# Side-chain replacements in a minibinder against a Flavobacteriaceae DUF4907 protein

Target, a DUF4907 domain-containing protein: MLIISSLVLLSAFWIFKKDELLSAKVIKVNNGYGYEVLYKENVIIKQEYIPAISYRKVFVSEADAWKVATLVKYKLKQREKPIIAIKDLDSLDVNINK

Starting binder, 79 residues: QEEFEQQSSEFFQKLFEKGLGGFFGYIFIELSDIIEEKGLTDEKDIYDYITEYLKEEFKDLDEEEIKIASENILSIIMN

This is the structural model for those sequences.
């Protein structure tokens, strides 16, 4: 499988180089926190409120925002839709009630 | 260019209010990958591809929304 290995290595190299241009940061919003995901320092995702819940609530802590932002970035690197569900918030122990 | 940046900010805000902000980032990554695979380098060719992609994926967006999204994506890709 030498030919396949060479093509896979070239593709993996380009994907890794591109994925390293992805970053995340926590942002301060009114009375709490949100996050951004960036590509080449351009915002491609801006999330001011906790995703998945039906009302607008900011993250109560930087740590909670960071945990969700990190999962979103991970999903983008996997070439998956970065949909966050209630179960993800529960698994990450994100505070949505207080 | 200030008007363009302000329109782009309003577009992002609409997406975030509808919970679609993560979807825009996903679409951006998909388009960026495809453009590289096809070897597109001319700005007009890239813009036309983005526009057609968005029209197919988001049939509910009007012409102005497609234009704003296409210009934003193009700006990021060409930067």
């Amino acid at each position: 499988m030498l030919i396949i290995s060479s093509l896979v290595l070239l593709s993996a190299f380009w994907i890794f180089k591109k994925d390293e241009l992805l970053s995340a940061k926590v942002i301060k919003v009114n009375n709490g926190y949100g996050y951004e995901v960036l590509y080449k320092e351009n915002v491609i995702i801006k999330q001011e409120y906790i995703p998945a819940i039906s009302y607008r609530k900011v993250f109560v802590s930087e740590a909670d925002a960071w945990k969700v932002a990190t999962l979103v970035k991970y999903k983008l690197k996997q070439r998956e839709k970065p949909i966050i569900a209630i179960k993800d918030l529960d698994s990450l122990d994100v505070n949505i009630n207080k | 260019q200030e008007e363009f940046e302000q329109q782009s900010s309003e577009f992002f805000q609409k997406l975030f209010e509808k919970g679609l902000g993560g979807f825009f980032g996903y679409i951006f990554i998909e388009l960026s990958d495809i453009i590289e695979e096809k070897g597109l380098t001319d700005e007009k060719d890239i813009y036309d591809y983005i526009t057609e992609y968005l029209k197919e994926e988001f049939k509910d967006l009007d012409e102005e929304e497609i234009k704003i999204a296409s210009e934003n994506i193009l700006s990021i890709i060409m930067n």

The target site combined hydrophobic strand residues, including Tyr39, Ile44 and Ile45, with basic ones such as Lys18, Arg56, Arg79 and Lys81. The binder faced it mainly with its second helix.

All verdicts on binding rest on computed assessments of predicted structures, with nothing measured. Each candidate was built from, and compared with, the reference: the best design up to that point.

## Glycine 25 to serine, phenylalanine 28 to tyrosine

Ser25 with Tyr28 was predicted to be harmful. In the binder's second helix, Gly25 had grazed target Ile44, Ile45 and Leu76, while Phe28 lay against Tyr39 and Ile44. The candidate could not be docked reliably. Both replacements added hydroxyl groups, which may have suited this greasy surface poorly.

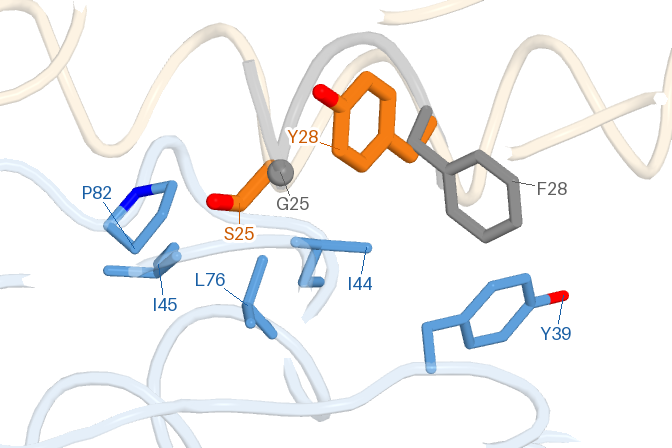
Binder Gly25 to Ser and Phe28 to Tyr near target Tyr39, Ile44, Ile45 and Leu76, with old side chains gray, new ones orange and target residues blue. Throughout, dashed lines are the polar contacts of just the one model drawn; the text goes by what most predictions agree on, which may be fewer bonds.

## Aspartate 33 to glutamate, glutamate 65 to glutamine

This pair gave a far poorer predicted binder, with no trustworthy placement. Binder Asp33 had formed salt bridges with target Lys18 and Arg79, whereas Glu65, in helix 4, had no stable contact. Glutamate's extra carbon may have misplaced the charge, but neither replacement was tested alone.

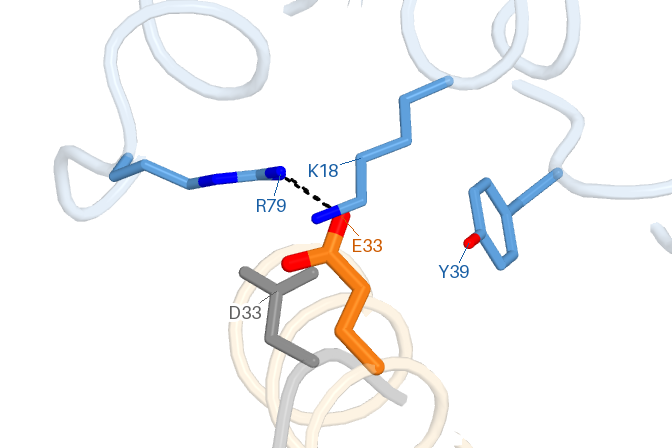
Binder Asp33 to Glu beside target Lys18, Tyr39 and Arg79.

## Glycine 22 to glutamine

Gln22 was predicted to be beneficial and entered the reference. Glycine had only brushed target Ile45 and Pro82. Glutamine rested against Ile45 and hydrogen-bonded to Tyr35 and the Pro82 backbone, while binder Phe12 gained contact with target Val43. The longer side chain apparently filled available space and brought its amide to polar partners.

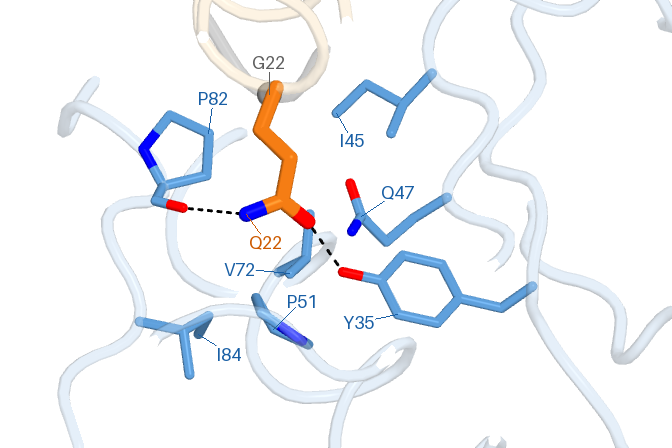
Binder Gly22 to Gln among target Tyr35, Ile45, Val72 and Pro82.

## Phenylalanine 23 to tryptophan, serine 32 to glutamate

Together, Trp23 and Glu32 made a poorer predicted binder. Tryptophan leaned on target Lys81 as phenylalanine had. Glu32 exchanged serine's hydrogen bonds to target Lys18 for salt bridges with Lys18 and Lys40 and a hydrogen bond to Tyr39. These attractive-looking contacts did not explain the decline.

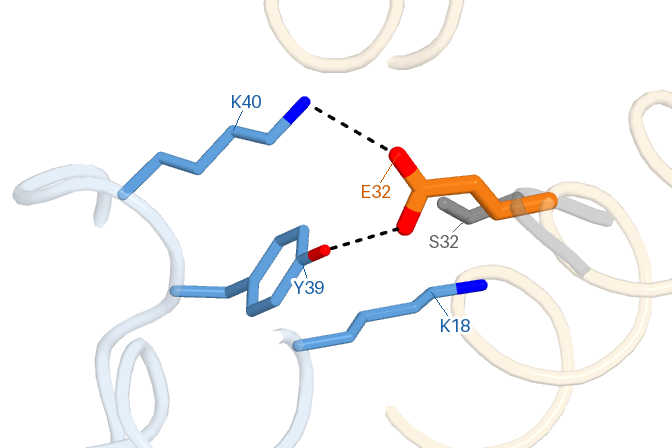
Binder Ser32 to Glu near target Lys18, Tyr39 and Lys40.

## Phenylalanine 16 to alanine

Ala16 was predicted to be helpful and was kept. In the binder's first helix, the phenyl ring had touched target Tyr49; alanine merely skimmed Lys46. Binder Phe23 also lost contact with target Lys81. Removing bulk may have let the helix settle, although the contacts offered no direct explanation.

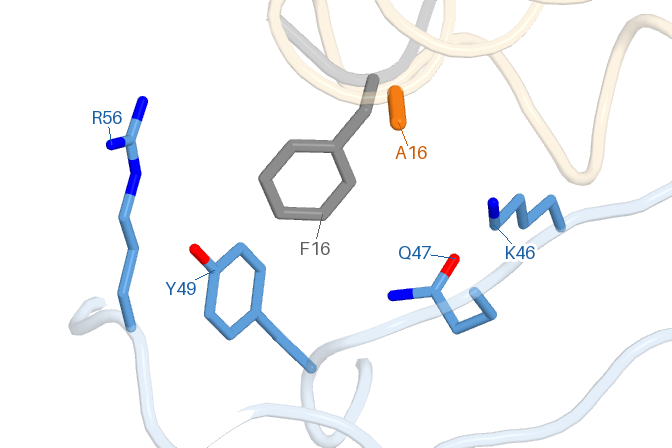
Binder Phe16 to Ala near target Lys46, Gln47 and Tyr49.

## Phenylalanine 24 to leucine, glycine 25 to isoleucine

The prediction for Leu24 with Ile25 was strongly deleterious. Both original binder residues had lightly touched target Ile44, with Gly25 also near Ile45 and Leu76. No dependable complex emerged. Since candidates with polar and hydrophobic residues at 25 had both fared badly, space there may have been limiting, though each carried another replacement.

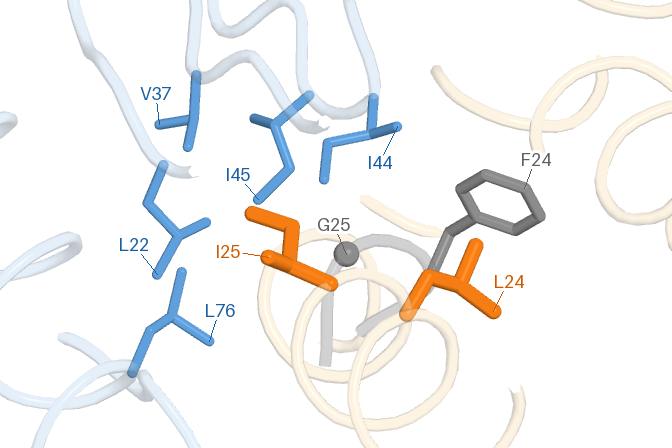
Binder Phe24 to Leu and Gly25 to Ile near target Ile44, Ile45 and Leu76.

## Glycine 21 to alanine, serine 32 to lysine

A better predicted binder resulted from Ala21 with Lys32, and it became the reference. Ala21 extended glycine's light contact with target Ile44 and Ile45 to Lys46 and Gln47. Lys32 gave up serine's hydrogen bond to target Lys18 and lay along Tyr39, despite Arg79's like charge nearby.

Elsewhere, binder Glu17 regained its salt bridge with target Arg56. Binder Gln22 reached target Val72 but left Ile45 and the Pro82 backbone, and binder Ile29 left target Leu22. Alanine's helix preference or lysine's packing could have contributed.

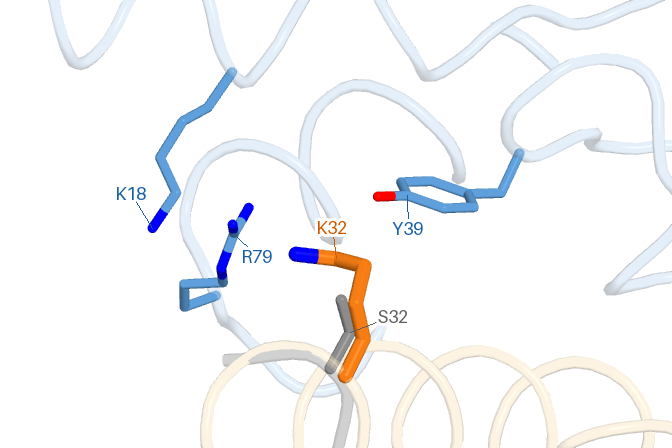
Binder Ser32 to Lys beside target Lys18, Tyr39 and Arg79.

## Glutamine 7 to lysine, phenylalanine 23 to alanine

Lys7 with Ala23 was predicted to be helpful, and both were carried forward. Neither binder position held a steady target contact before or after. Binder Phe12 and Tyr26, however, gained packing against target Val43 and Leu76, respectively, suggesting an indirect adjustment of the fit.

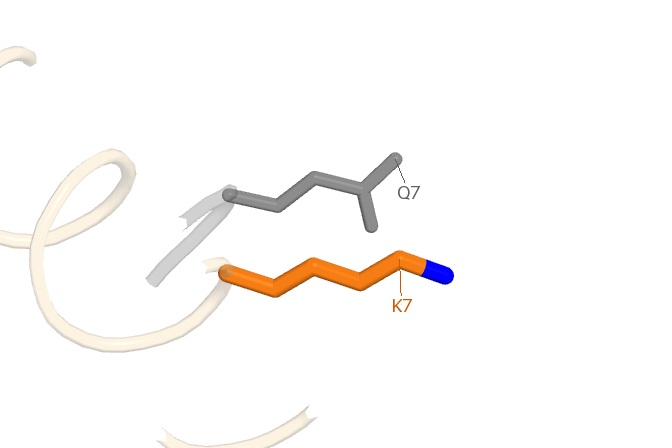
Binder Gln7 to Lys, with no target residue close enough to draw.

## Phenylalanine 28 to methionine, glutamate 36 to tyrosine

Met28 with Tyr36 was predicted to be very harmful. Binder Phe28 had sat against target Tyr39 and Ile44, and Glu36 had grazed Tyr39. The candidate's position on the target became uncertain. As with Tyr28, losing the plain phenyl ring was a plausible but unisolated cause.

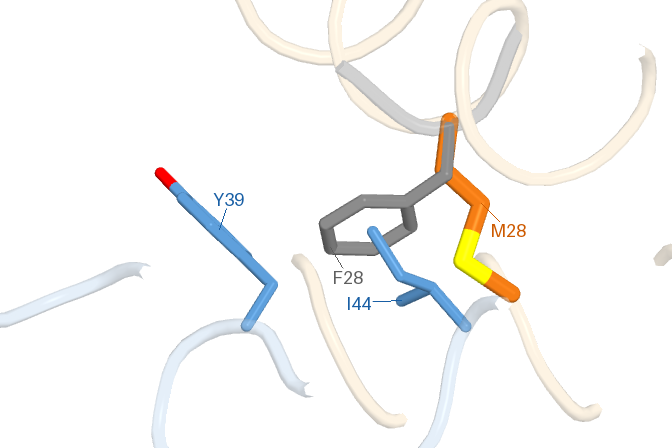
Binder Phe28 to Met beside target Tyr39 and Ile44.

## Glutamine 1 to serine, isoleucine 27 to alanine

Predicted to be beneficial, Ser1 and Ala27 joined the reference. Neither the binder's first residue nor position 27 in helix 2 engaged the target consistently in either design, and binder Phe24 lost its packing on target Ile44. The contacts left this gain unexplained.

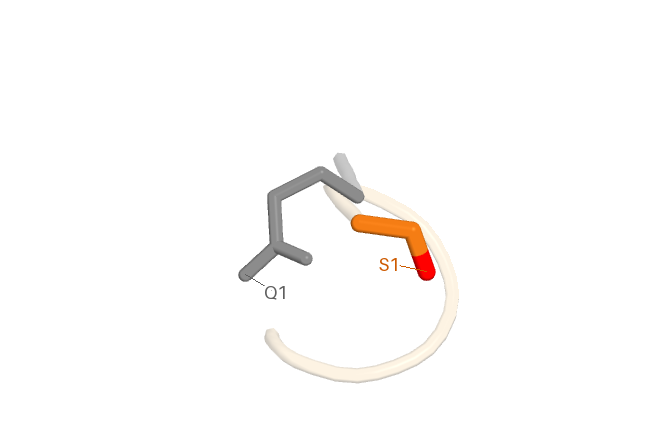
Binder Gln1 to Ser, with no target residue near enough to show.

## Tyrosine 26 to arginine

Arg26 produced a poorer predicted binder. Tyrosine had spread across target Leu76, Glu80, Lys81 and Pro82; arginine retained only the last two, and binder Gln22 lost contact with target Ile45. A broad ring probably covered this patch better than a flexible cation near Arg79 and Lys81.

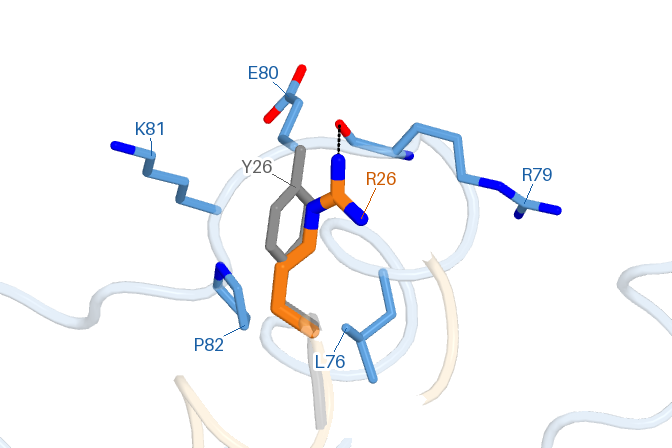
Binder Tyr26 to Arg against target Leu76 and the Arg79–Pro82 loop.

## Glutamine 22 to proline, glutamate 65 to glutamine

This combination was predicted to be severely deleterious. Binder Gln22 had hydrogen-bonded to target Tyr35 and touched Ile45, Val72 and Pro82; proline kept only Pro82. Binder Phe12 and Glu17 also lost target Lys46 and Arg56, respectively.

Proline, which cannot donate a hydrogen bond and can distort helices, was the likelier cause. Still, Gln65, though without steady target contact, had now appeared in two much poorer predicted binders.

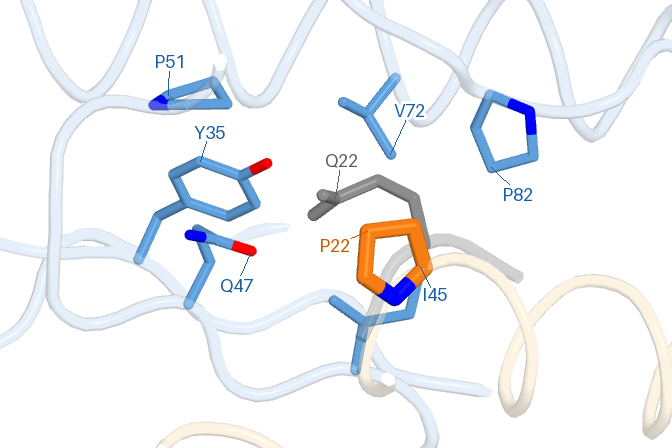
Binder Gln22 to Pro among target Tyr35, Ile45, Val72 and Pro82.

## Serine 8 to leucine

Leu8 was predicted to be neutral and was not adopted. Neither residue at this position in binder helix 1 had a lasting target contact. Binder Gln22 slipped off target Ile45 at no evident cost.

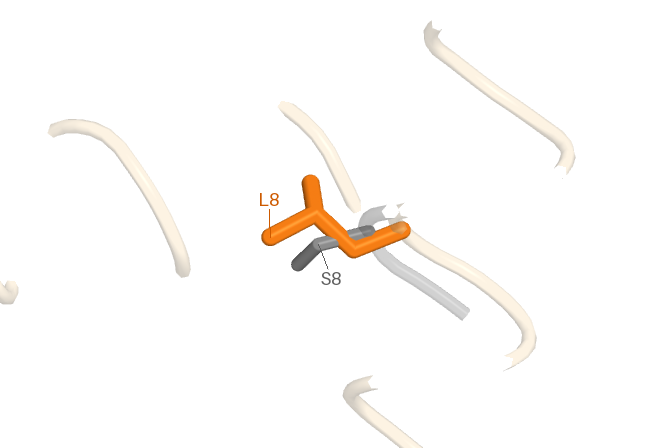
Binder Ser8 to Leu, with no target residue within drawing range.

## Phenylalanine 11 to leucine, lysine 67 to glutamate

Leu11 with Glu67 was predicted to be harmless, leaving the reference unchanged. These positions in binder helices 1 and 4 stayed outside the interface, probably explaining why a lost ring and a reversed charge mattered little.

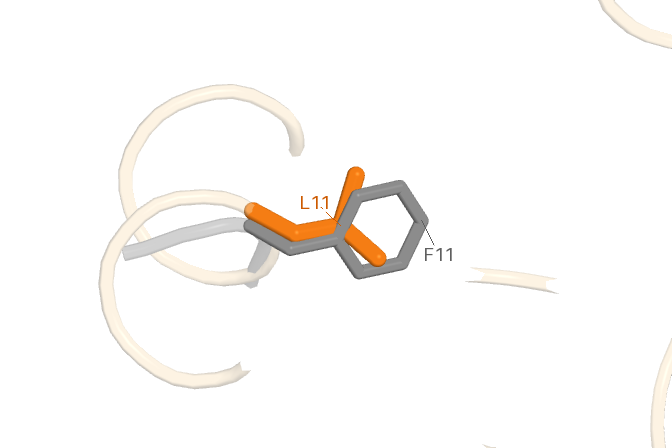
Binder Phe11 to Leu, with no target residue close enough to draw.

## Glutamate 63 to aspartate

Asp63 was neutral in the prediction and was set aside. It shortened an acidic side chain in binder helix 4 without creating a target contact. Binder Gln22 again lost its packing on target Ile45.

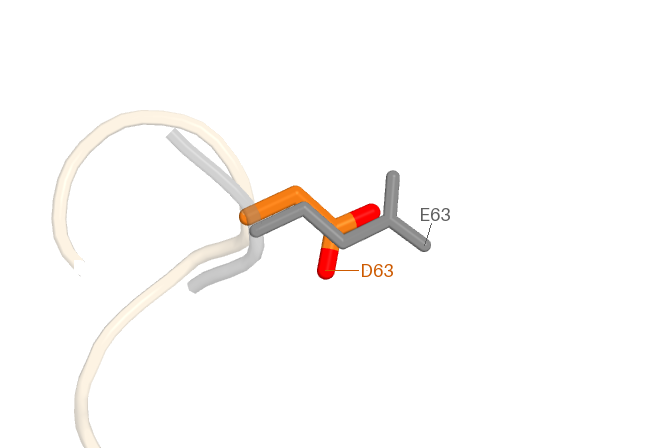
Binder Glu63 to Asp, with no target residue near enough to show.

## Lysine 67 to glutamate, glutamate 71 to methionine

Glu67 with Met71 was predicted to be harmless, and the reference stood. Neither position in binder helix 4 gripped the target before or after. The contact between binder Gln22 and target Ile45 disappeared once more, suggesting it was dispensable.

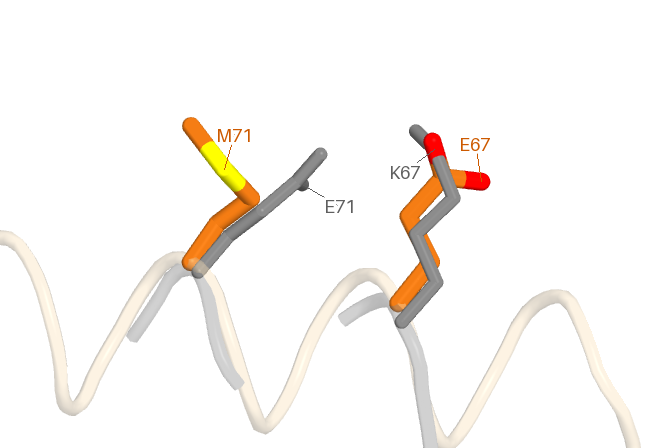
Binder Lys67 to Glu and Glu71 to Met, with no target residue within drawing range.

## The resulting design and the target's preferences

The best design carried Ser1, Lys7, Ala16, Ala21, Gln22, Ala23, Ala27 and Lys32. It was a far better predicted binder than the start, with a confidently modelled interface.

Its sequence: SEEFEQKSSEFFQKLAEKGLAQAFGYAFIELKDIIEEKGLTDEKDIYDYITEYLKEEFKDLDEEEIKIASENILSIIMN

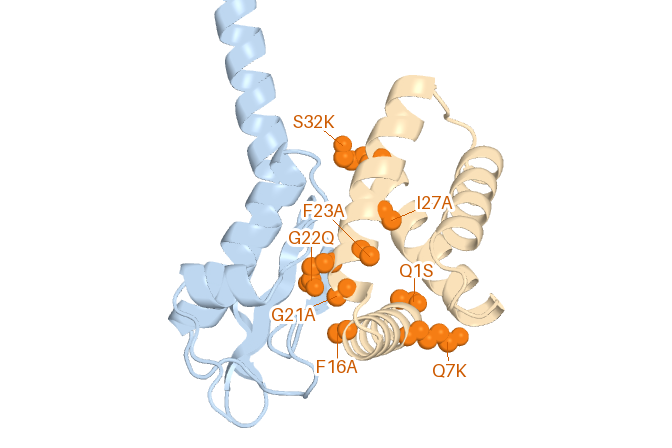
The final complex, with the target pale blue, the binder pale orange and side chains differing from the start as orange spheres.

The predictions favored hydrophobic cover for the target's strands: binder Phe12 on Val43 and Ile44, Phe28 on Tyr39 and Ile44, Ile29 on Leu22 and Ile44, and Ile76 on Tyr39 and Asn42. Around these, binder Glu17 met target Arg56, Asp33 paired with Arg79, and Lys32 lay on Tyr39.

Single replacements gave the clearest guidance. The modelled target preferred glutamine's long, polar side chain at binder position 22, reaching its Tyr35; tyrosine's ring at 26, covering its Leu76 and Glu80–Pro82 loop; and small alanine at 16.

The predictions argued against arginine at binder position 26 and, less certainly because replacements came in pairs, against proline at 22, any side chain at 25, replacing Phe28 or lengthening Asp33.